User: The target is a DUF3219 family protein from Bacillaceae, possibly a single domain of it, and the binder is a nanobody.

Target sequence: MKDTVLLNQTELKPYSFKKETADNGAVKITMDFKVHSSNYHEITTLLYNQTLEVNVLGEDLSFKGTIINYSASLTNLYVEGAAGDFHLELLEIQ

Starting nanobody: QVQLQESGGGVVGPGGSLRLACAFSGRSFRGYDIAWFRQTPGEERDFVAAIGAYLGITSYGDFVEGRFTITRDNAKNTVNLQMNFLKPEDTADYYCAAKHADDPSVEFDYWGQGTQVTVSS

Here is the predicted structure of the unmutated complex.
Amino acid sequence: MKDTVLLNQTELKPYSFKKETADNGAVKITMDFKVHSSNYHEITTLLYNQTLEVNVLGEDLSFKGTIINYSASLTNLYVEGAAGDFHLELLEIQ
Amino acid sequence: QVQLQESGGGVVGPGGSLRLACAFSGRSFRGYDIAWFRQTPGEERDFVAAIGAYLGITSYGDFVEGRFTITRDNAKNTVNLQMNFLKPEDTADYYCAAKHADDPSVEFDYWGQGTQVTVSS
């Protein structure tokens, strides 16, 4: 079961999603999602923001967060129709 | 306005290493995706590696098989390609190319002149 996640106005549909509560009560979201050559520029530009408005629709969860970790799989995204895997970790700003 | 200059090519034996550099001249280096391609005479260019604007996300061609590492230094406006465990089939002209990250096209707009890598047995 996969939740839809909004980062600002951009919709992501991760194929892997985990929510945790840190020791100080802050929410942490870990997710994996596909990025395609057609939207790679939009995703990288979005993720460069210092803070993001996070809304997890399936769990009625909203918070302002920051990226604490990210990685991507090795794939050539500069070919039409190509896709890659992104791993993203977000932490609620207290 | 954007100009690219490759360096670091040369001749090396099988199993050897070379480090290529791509010097970027122009404004807003941080906002460009930078890639390396290679070409042998009579063949199409092959994608070797890329490092994305802003977040620096890396990707590699399948033939790289973990042997090459691409890095960028935004302070020096350079991108480097560390090539390890070189094989004779890696012999080619290596080109760096640049594409602005805001451009949704997959094509690179700016190209360097190339640097030759020769792996001889």

Where is the site?

Model: It spans the target's helical residues from Y40 to Y48, strand residues Y70, A72 and F86, and loop residues S37 and L74 to E80. Numbering is sequential along each chain, not by an antibody scheme. All structures and binding changes here are computed, and none is confirmed by measurement.

User: The first step swaps binder residues R30E/G52L/A101S/V106G. R30 has no steady contact, G52 grazes target Y40, A101 grazes H41, and V106 rests against Y78 and E80. Better binder, worse binder, or equivalent?

Model: Worse, by prediction, with no reliable pose. Glycine may give up valine's packing, or leucine may crowd Y40. The starting design remains the parent sequence.

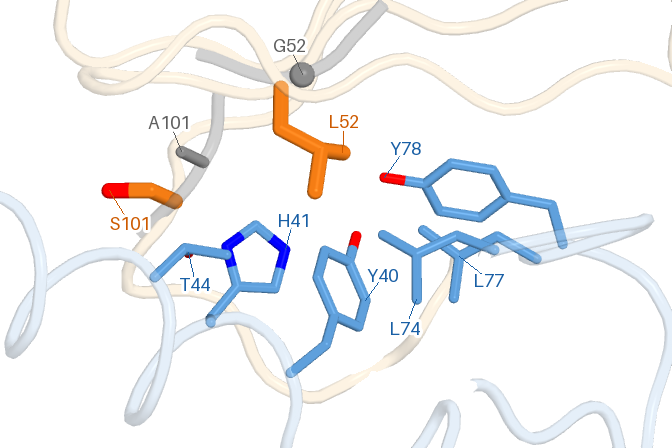
G52L and A101S near target Y40, H41 and Y78, with old side chains gray, new ones orange and target residues blue. Only one of the repeated predictions is pictured each time, with dashes for its possible hydrogen bonds; the text goes by what most predictions agree on, which may be fewer bonds.

User: Take I57L/H100D/D102S/D103S. I57 contacts target A72 and F86, D102 brushes H41 and T45, and the others have no stable partner. Does this help or hurt?

Model: It is predicted to help, and all four swaps carry forward. L57 adds target Y70 and L74, while both serines skim H41 and D100 stays out of contact. Leucine's branching may suit that hydrophobic patch, though no swap is isolated.

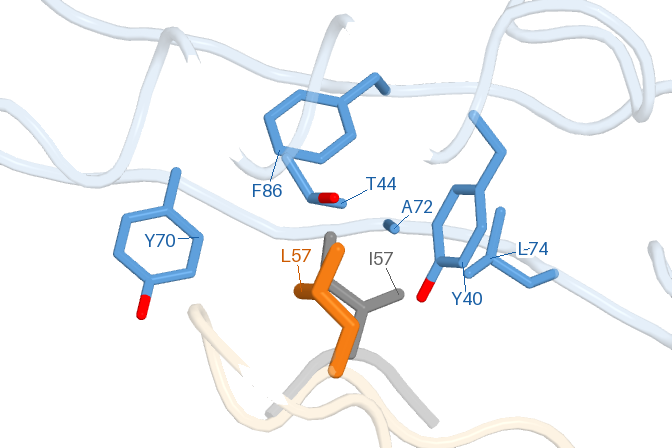
I57L beside target Y70, A72, L74 and F86.

User: In CDR2, Y54 lies against target T45 and Y48, while L55 contacts T44, L47, Y48 and Y70, with a backbone hydrogen bond to Y70. In CDR3, V106 meets Y78 to E80, and F108 meets Y78. Does Y54N/L55T/V106F/F108Y make a better binder?

Model: No, a far worse one in the predictions, without a credible pose. Smaller, polar residues at 54 and 55 may sacrifice hydrophobic packing.

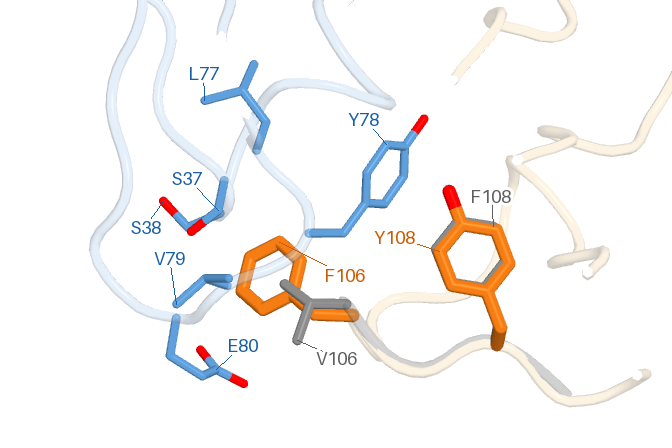
V106F and F108Y by target Y78, V79 and E80.

User: Consider G52K/L55R/A101L/S103D. L55 nestles between the target's helix and Y70, G52 skims Y40, and A101 and S103 skim H41. Would this mature affinity?

Model: No, predicted affinity erodes sharply, and docking becomes uncertain. Long, charged side chains at 52 and 55 probably fit this largely nonpolar surface poorly.

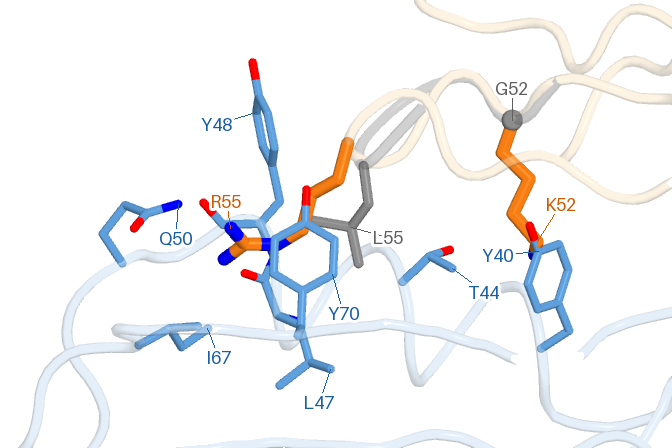
L55R and G52K near target Y40, L47, Y48 and Y70.

User: Evaluate L55A/L57I/P104H/F108W. The leucines cover the target patch around Y70, P104 brushes S37 and H41, and F108 contacts Y78.

Model: A much worse binder, as modelled, with no dependable placement. Alanine could leave a gap where L55 sits, but any of the four might contribute.

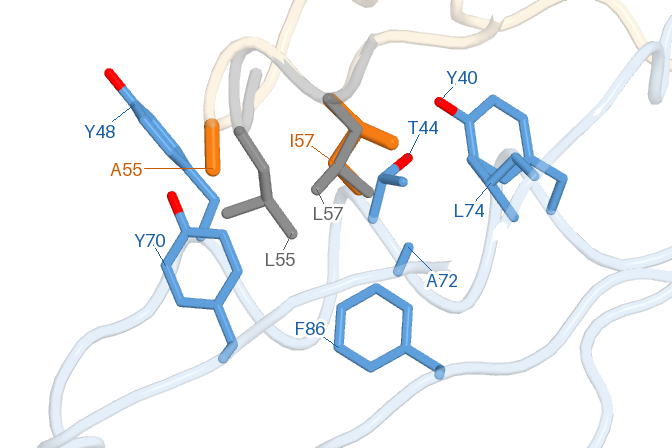
L57I and L55A near target Y48, Y70, A72 and F86.

User: A101, in CDR3, only grazes target H41. Does A101G help or hurt?

Model: The predictions say it helps greatly, so it joins the parent sequence. G101 lightly touches target H41, T44 and T45, and the binder's framework F47 regains contact with Y78. Losing the methyl group may let the loop settle against the helix, or allow a backbone shape that alanine disfavors.

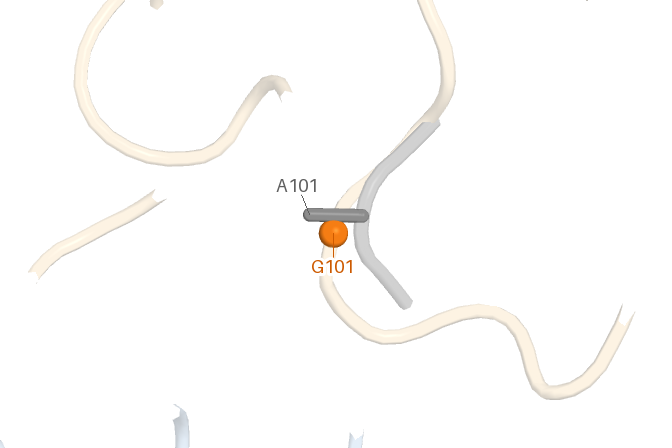
A101G, with no target residue near enough to draw.

User: E107, also in CDR3, makes no lasting target contact. Does E107D improve the binder?

Model: No, predicted binding is about the same, and the parent sequence stays. D107 keeps the charge and likewise has no partner, which probably explains it.

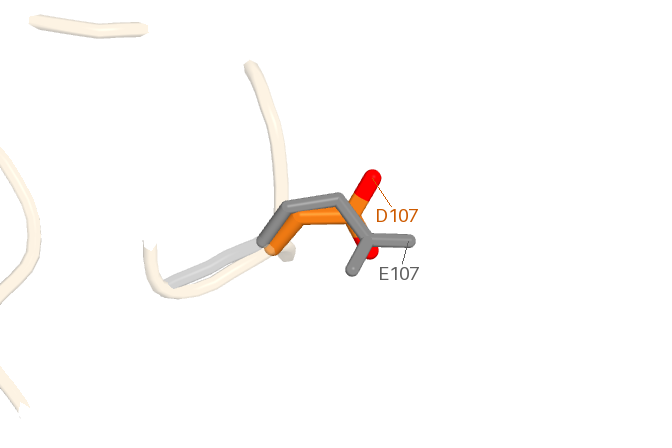
E107D, with no target residue close enough to show.

User: R30 now leans on target Y48, L57 covers Y70, A72, L74 and F86, S103 brushes H41, and F108 meets Y78. Is R30S/L57I/S103D/F108P affinity-maturing?

Model: No, computed affinity falls steeply, and no convincing pose emerges. Proline removes an aromatic partner for Y78 and constrains the backbone, which is one possible cause.

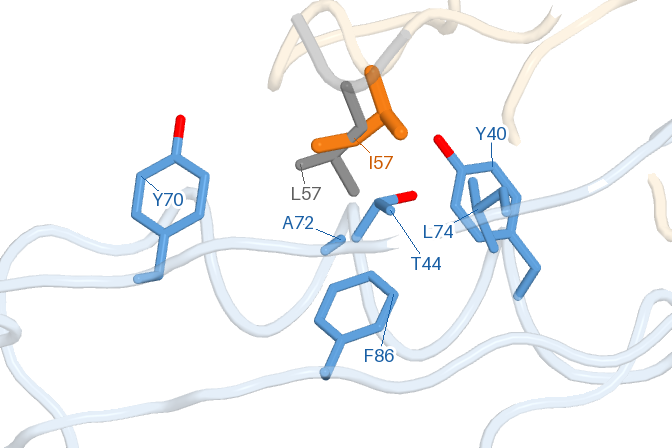
L57I among target Y70, A72, L74 and F86.

User: Next is G31Y/S59Q/P104S/E107D. S59 contacts target L74, P104 contacts H41, and G31 and E107 have no steady partners. Better, worse, or equivalent?

Model: Better, by prediction, and all four enter the parent sequence. Q59 contacts target L74 and L77 and hydrogen-bonds to the L77 backbone. S104 keeps H41, binder Y54 gains T44, and Y31 and D107 make no lasting contact. Glutamine's longer reach plausibly helps, but the gain belongs to the set.

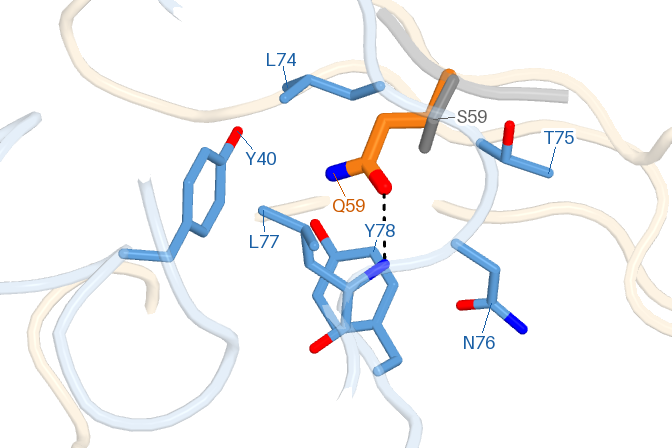
S59Q beside target L74, N76 and L77.

User: Q59 holds that hydrogen bond, T58 grazes target L74, G101 skims H41 and T44, and S104 rests on H41. Does T58R/Q59L/G101D/S104D help or hurt?

Model: It hurts badly in the predictions, leaving no trustworthy pose. Leucine's side chain cannot hydrogen-bond, and aspartate at 101 may crowd the helix.

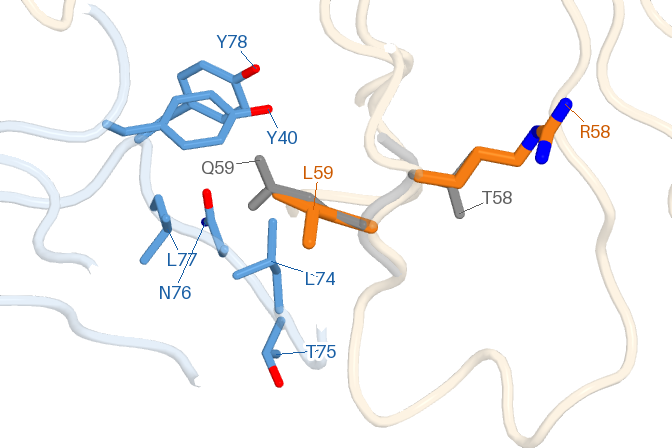
Q59L and T58R near target L74 and L77.

User: Y54 spans target T44, T45 and Y48, L57 sits by Y70 and F86, S103 brushes H41, and F108 contacts Y78. Is Y54I/L57D/S103N/F108N an improvement?

Model: No, predicted binding is far worse, and the placement is unreliable. Losing two aromatic rings and putting a charge into a hydrophobic patch could each be costly.

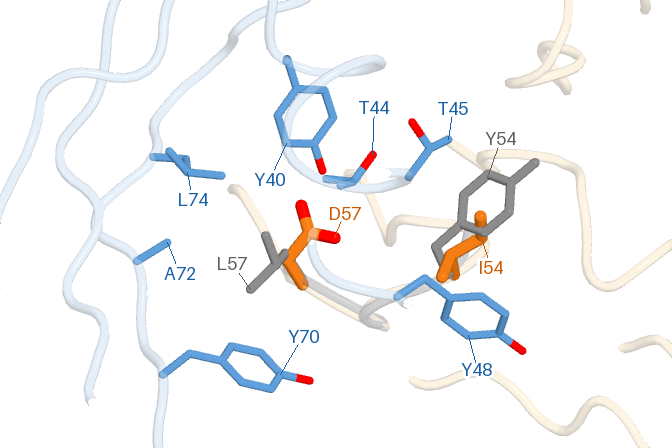
Y54I and L57D near target T44, Y48, Y70 and A72.

User: L55 now contacts target T44, L47, Y70 and F86, keeping its backbone bond to Y70. Would L55I mature affinity?

Model: No, predicted affinity stays about flat, so L55 remains. I55 keeps the bond and trades target F86 for Y48, while binder L57 loses A72. A similarly sized hydrophobic side chain seems to serve about as well.

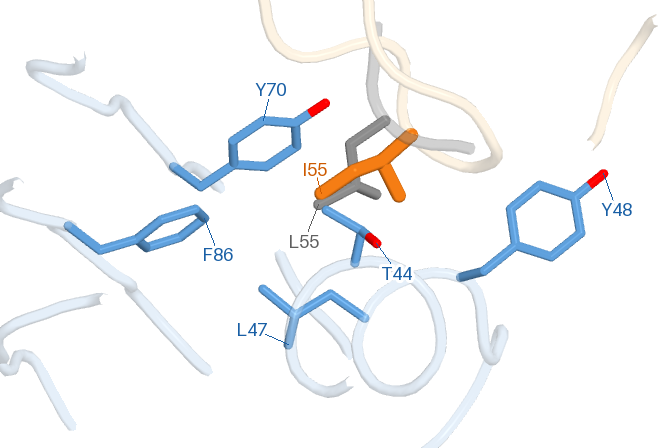
L55I among target T44, L47, Y48, Y70 and F86.

User: Y54 lies along the target helix at T44, T45 and Y48. How does Y54D fare?

Model: Far worse, as computed, with no well-defined pose. This lone swap shows that the position matters. A short, charged aspartate probably cannot replace the ring's broad packing.

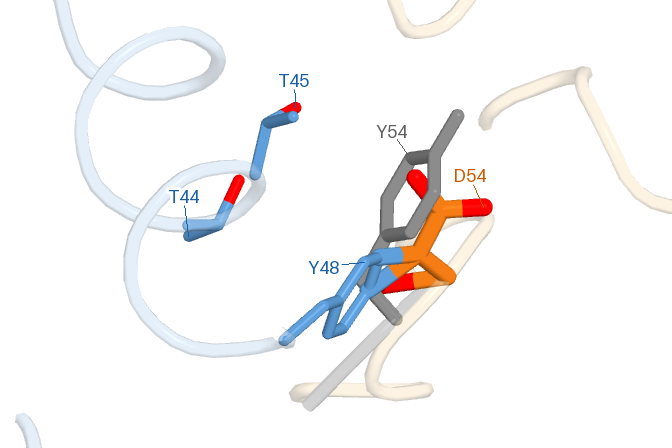
Y54D facing target T44, T45 and Y48.

User: D33, in CDR1, contacts and hydrogen-bonds to target Y78. Y54 lies on the helix, L57 covers the patch around A72, and S102 grazes H41 and T45. Does D33S/Y54W/L57I/S102Y help or hurt?

Model: It is predicted to hurt greatly, and the docking is doubtful. Serine may be too short to reach Y78, or the larger rings may crowd the helix.

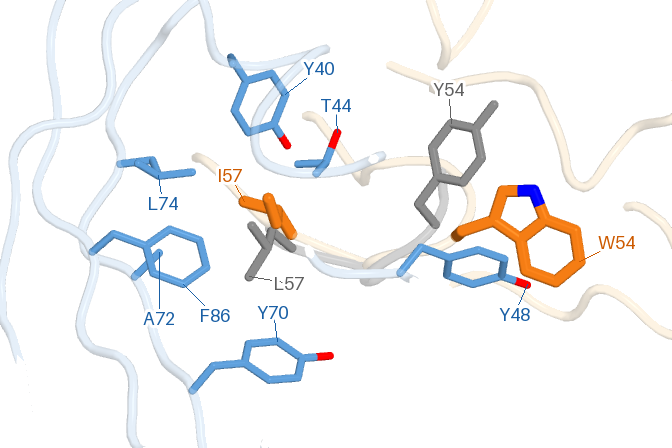
Y54W and L57I near target T44, Y48, Y70 and F86.

User: R30 currently has no stable target contact. Does R30E make a better binder?

Model: No, the prediction is about the same, and R30 stays. E30 also lacks a partner, which may be why reversing the charge matters little.

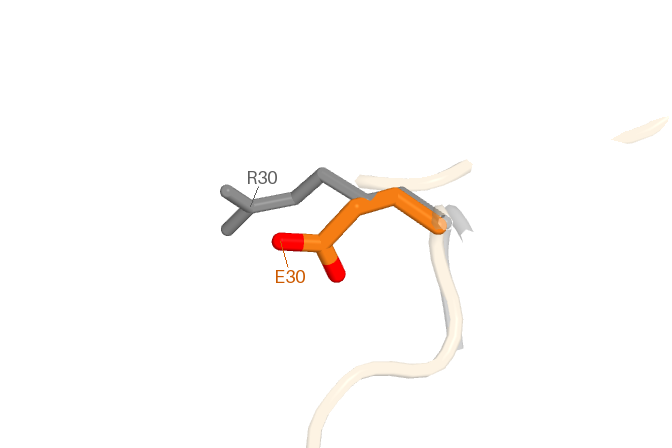
R30E, with no target residue within drawing range.

User: G52 skims target Y40, Q59 engages L74 and L77, S103 skims H41, and V106 contacts Y78 and E80. Would G52S/Q59F/S103H/V106I mature affinity?

Model: No, modelled affinity drops a long way, with no secure pose. Phenylalanine cannot make glutamine's hydrogen bond, and position 52 may lack room for a side chain.

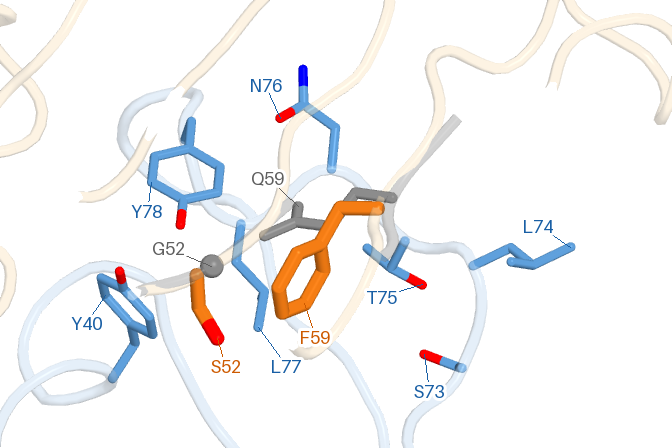
Q59F and G52S near target Y40, L74 and L77.

User: Which design is best overall?

Model: The parent sequence carrying G31Y/I57L/S59Q/H100D/A101G/D102S/D103S/P104S/E107D. It is predicted to bind far better than the start, with a confidently modelled interface.

Its sequence: QVQLQESGGGVVGPGGSLRLACAFSGRSFRYYDIAWFRQTPGEERDFVAAIGAYLGLTQYGDFVEGRFTITRDNAKNTVNLQMNFLKPEDTADYYCAAKDGSSSSVDFDYWGQGTQVTVSS

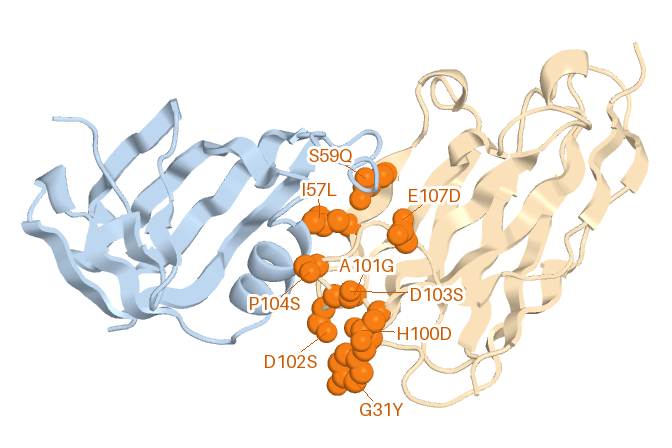
The whole final complex, with the target pale blue, the binder pale orange and side chains that differ from the start as orange spheres.

User: What does this target want from a binder?

Model: The predictions favor enclosing target Y78 with binder F47, A50, K99, V106 and F108, plus a hydrogen bond from D33. They also favor a hydrophobic CDR2: tyrosine at 54 against the helix, leucine or isoleucine at 55 with its backbone bonded to target Y70, and leucine at 57 over A72, L74 and F86. Glutamine at 59 supplies a polar link to the target's L77 backbone.

Near target H41, small residues are favored, especially glycine at 101. Binder positions 30 and 107 tolerate the swaps tested alone there.

The clearest thing to avoid is aspartate at 54. Charged or small residues at 55 and 57, anything larger than glycine at 52, and replacing F108 also look unfavorable, though that evidence comes only from combined swaps.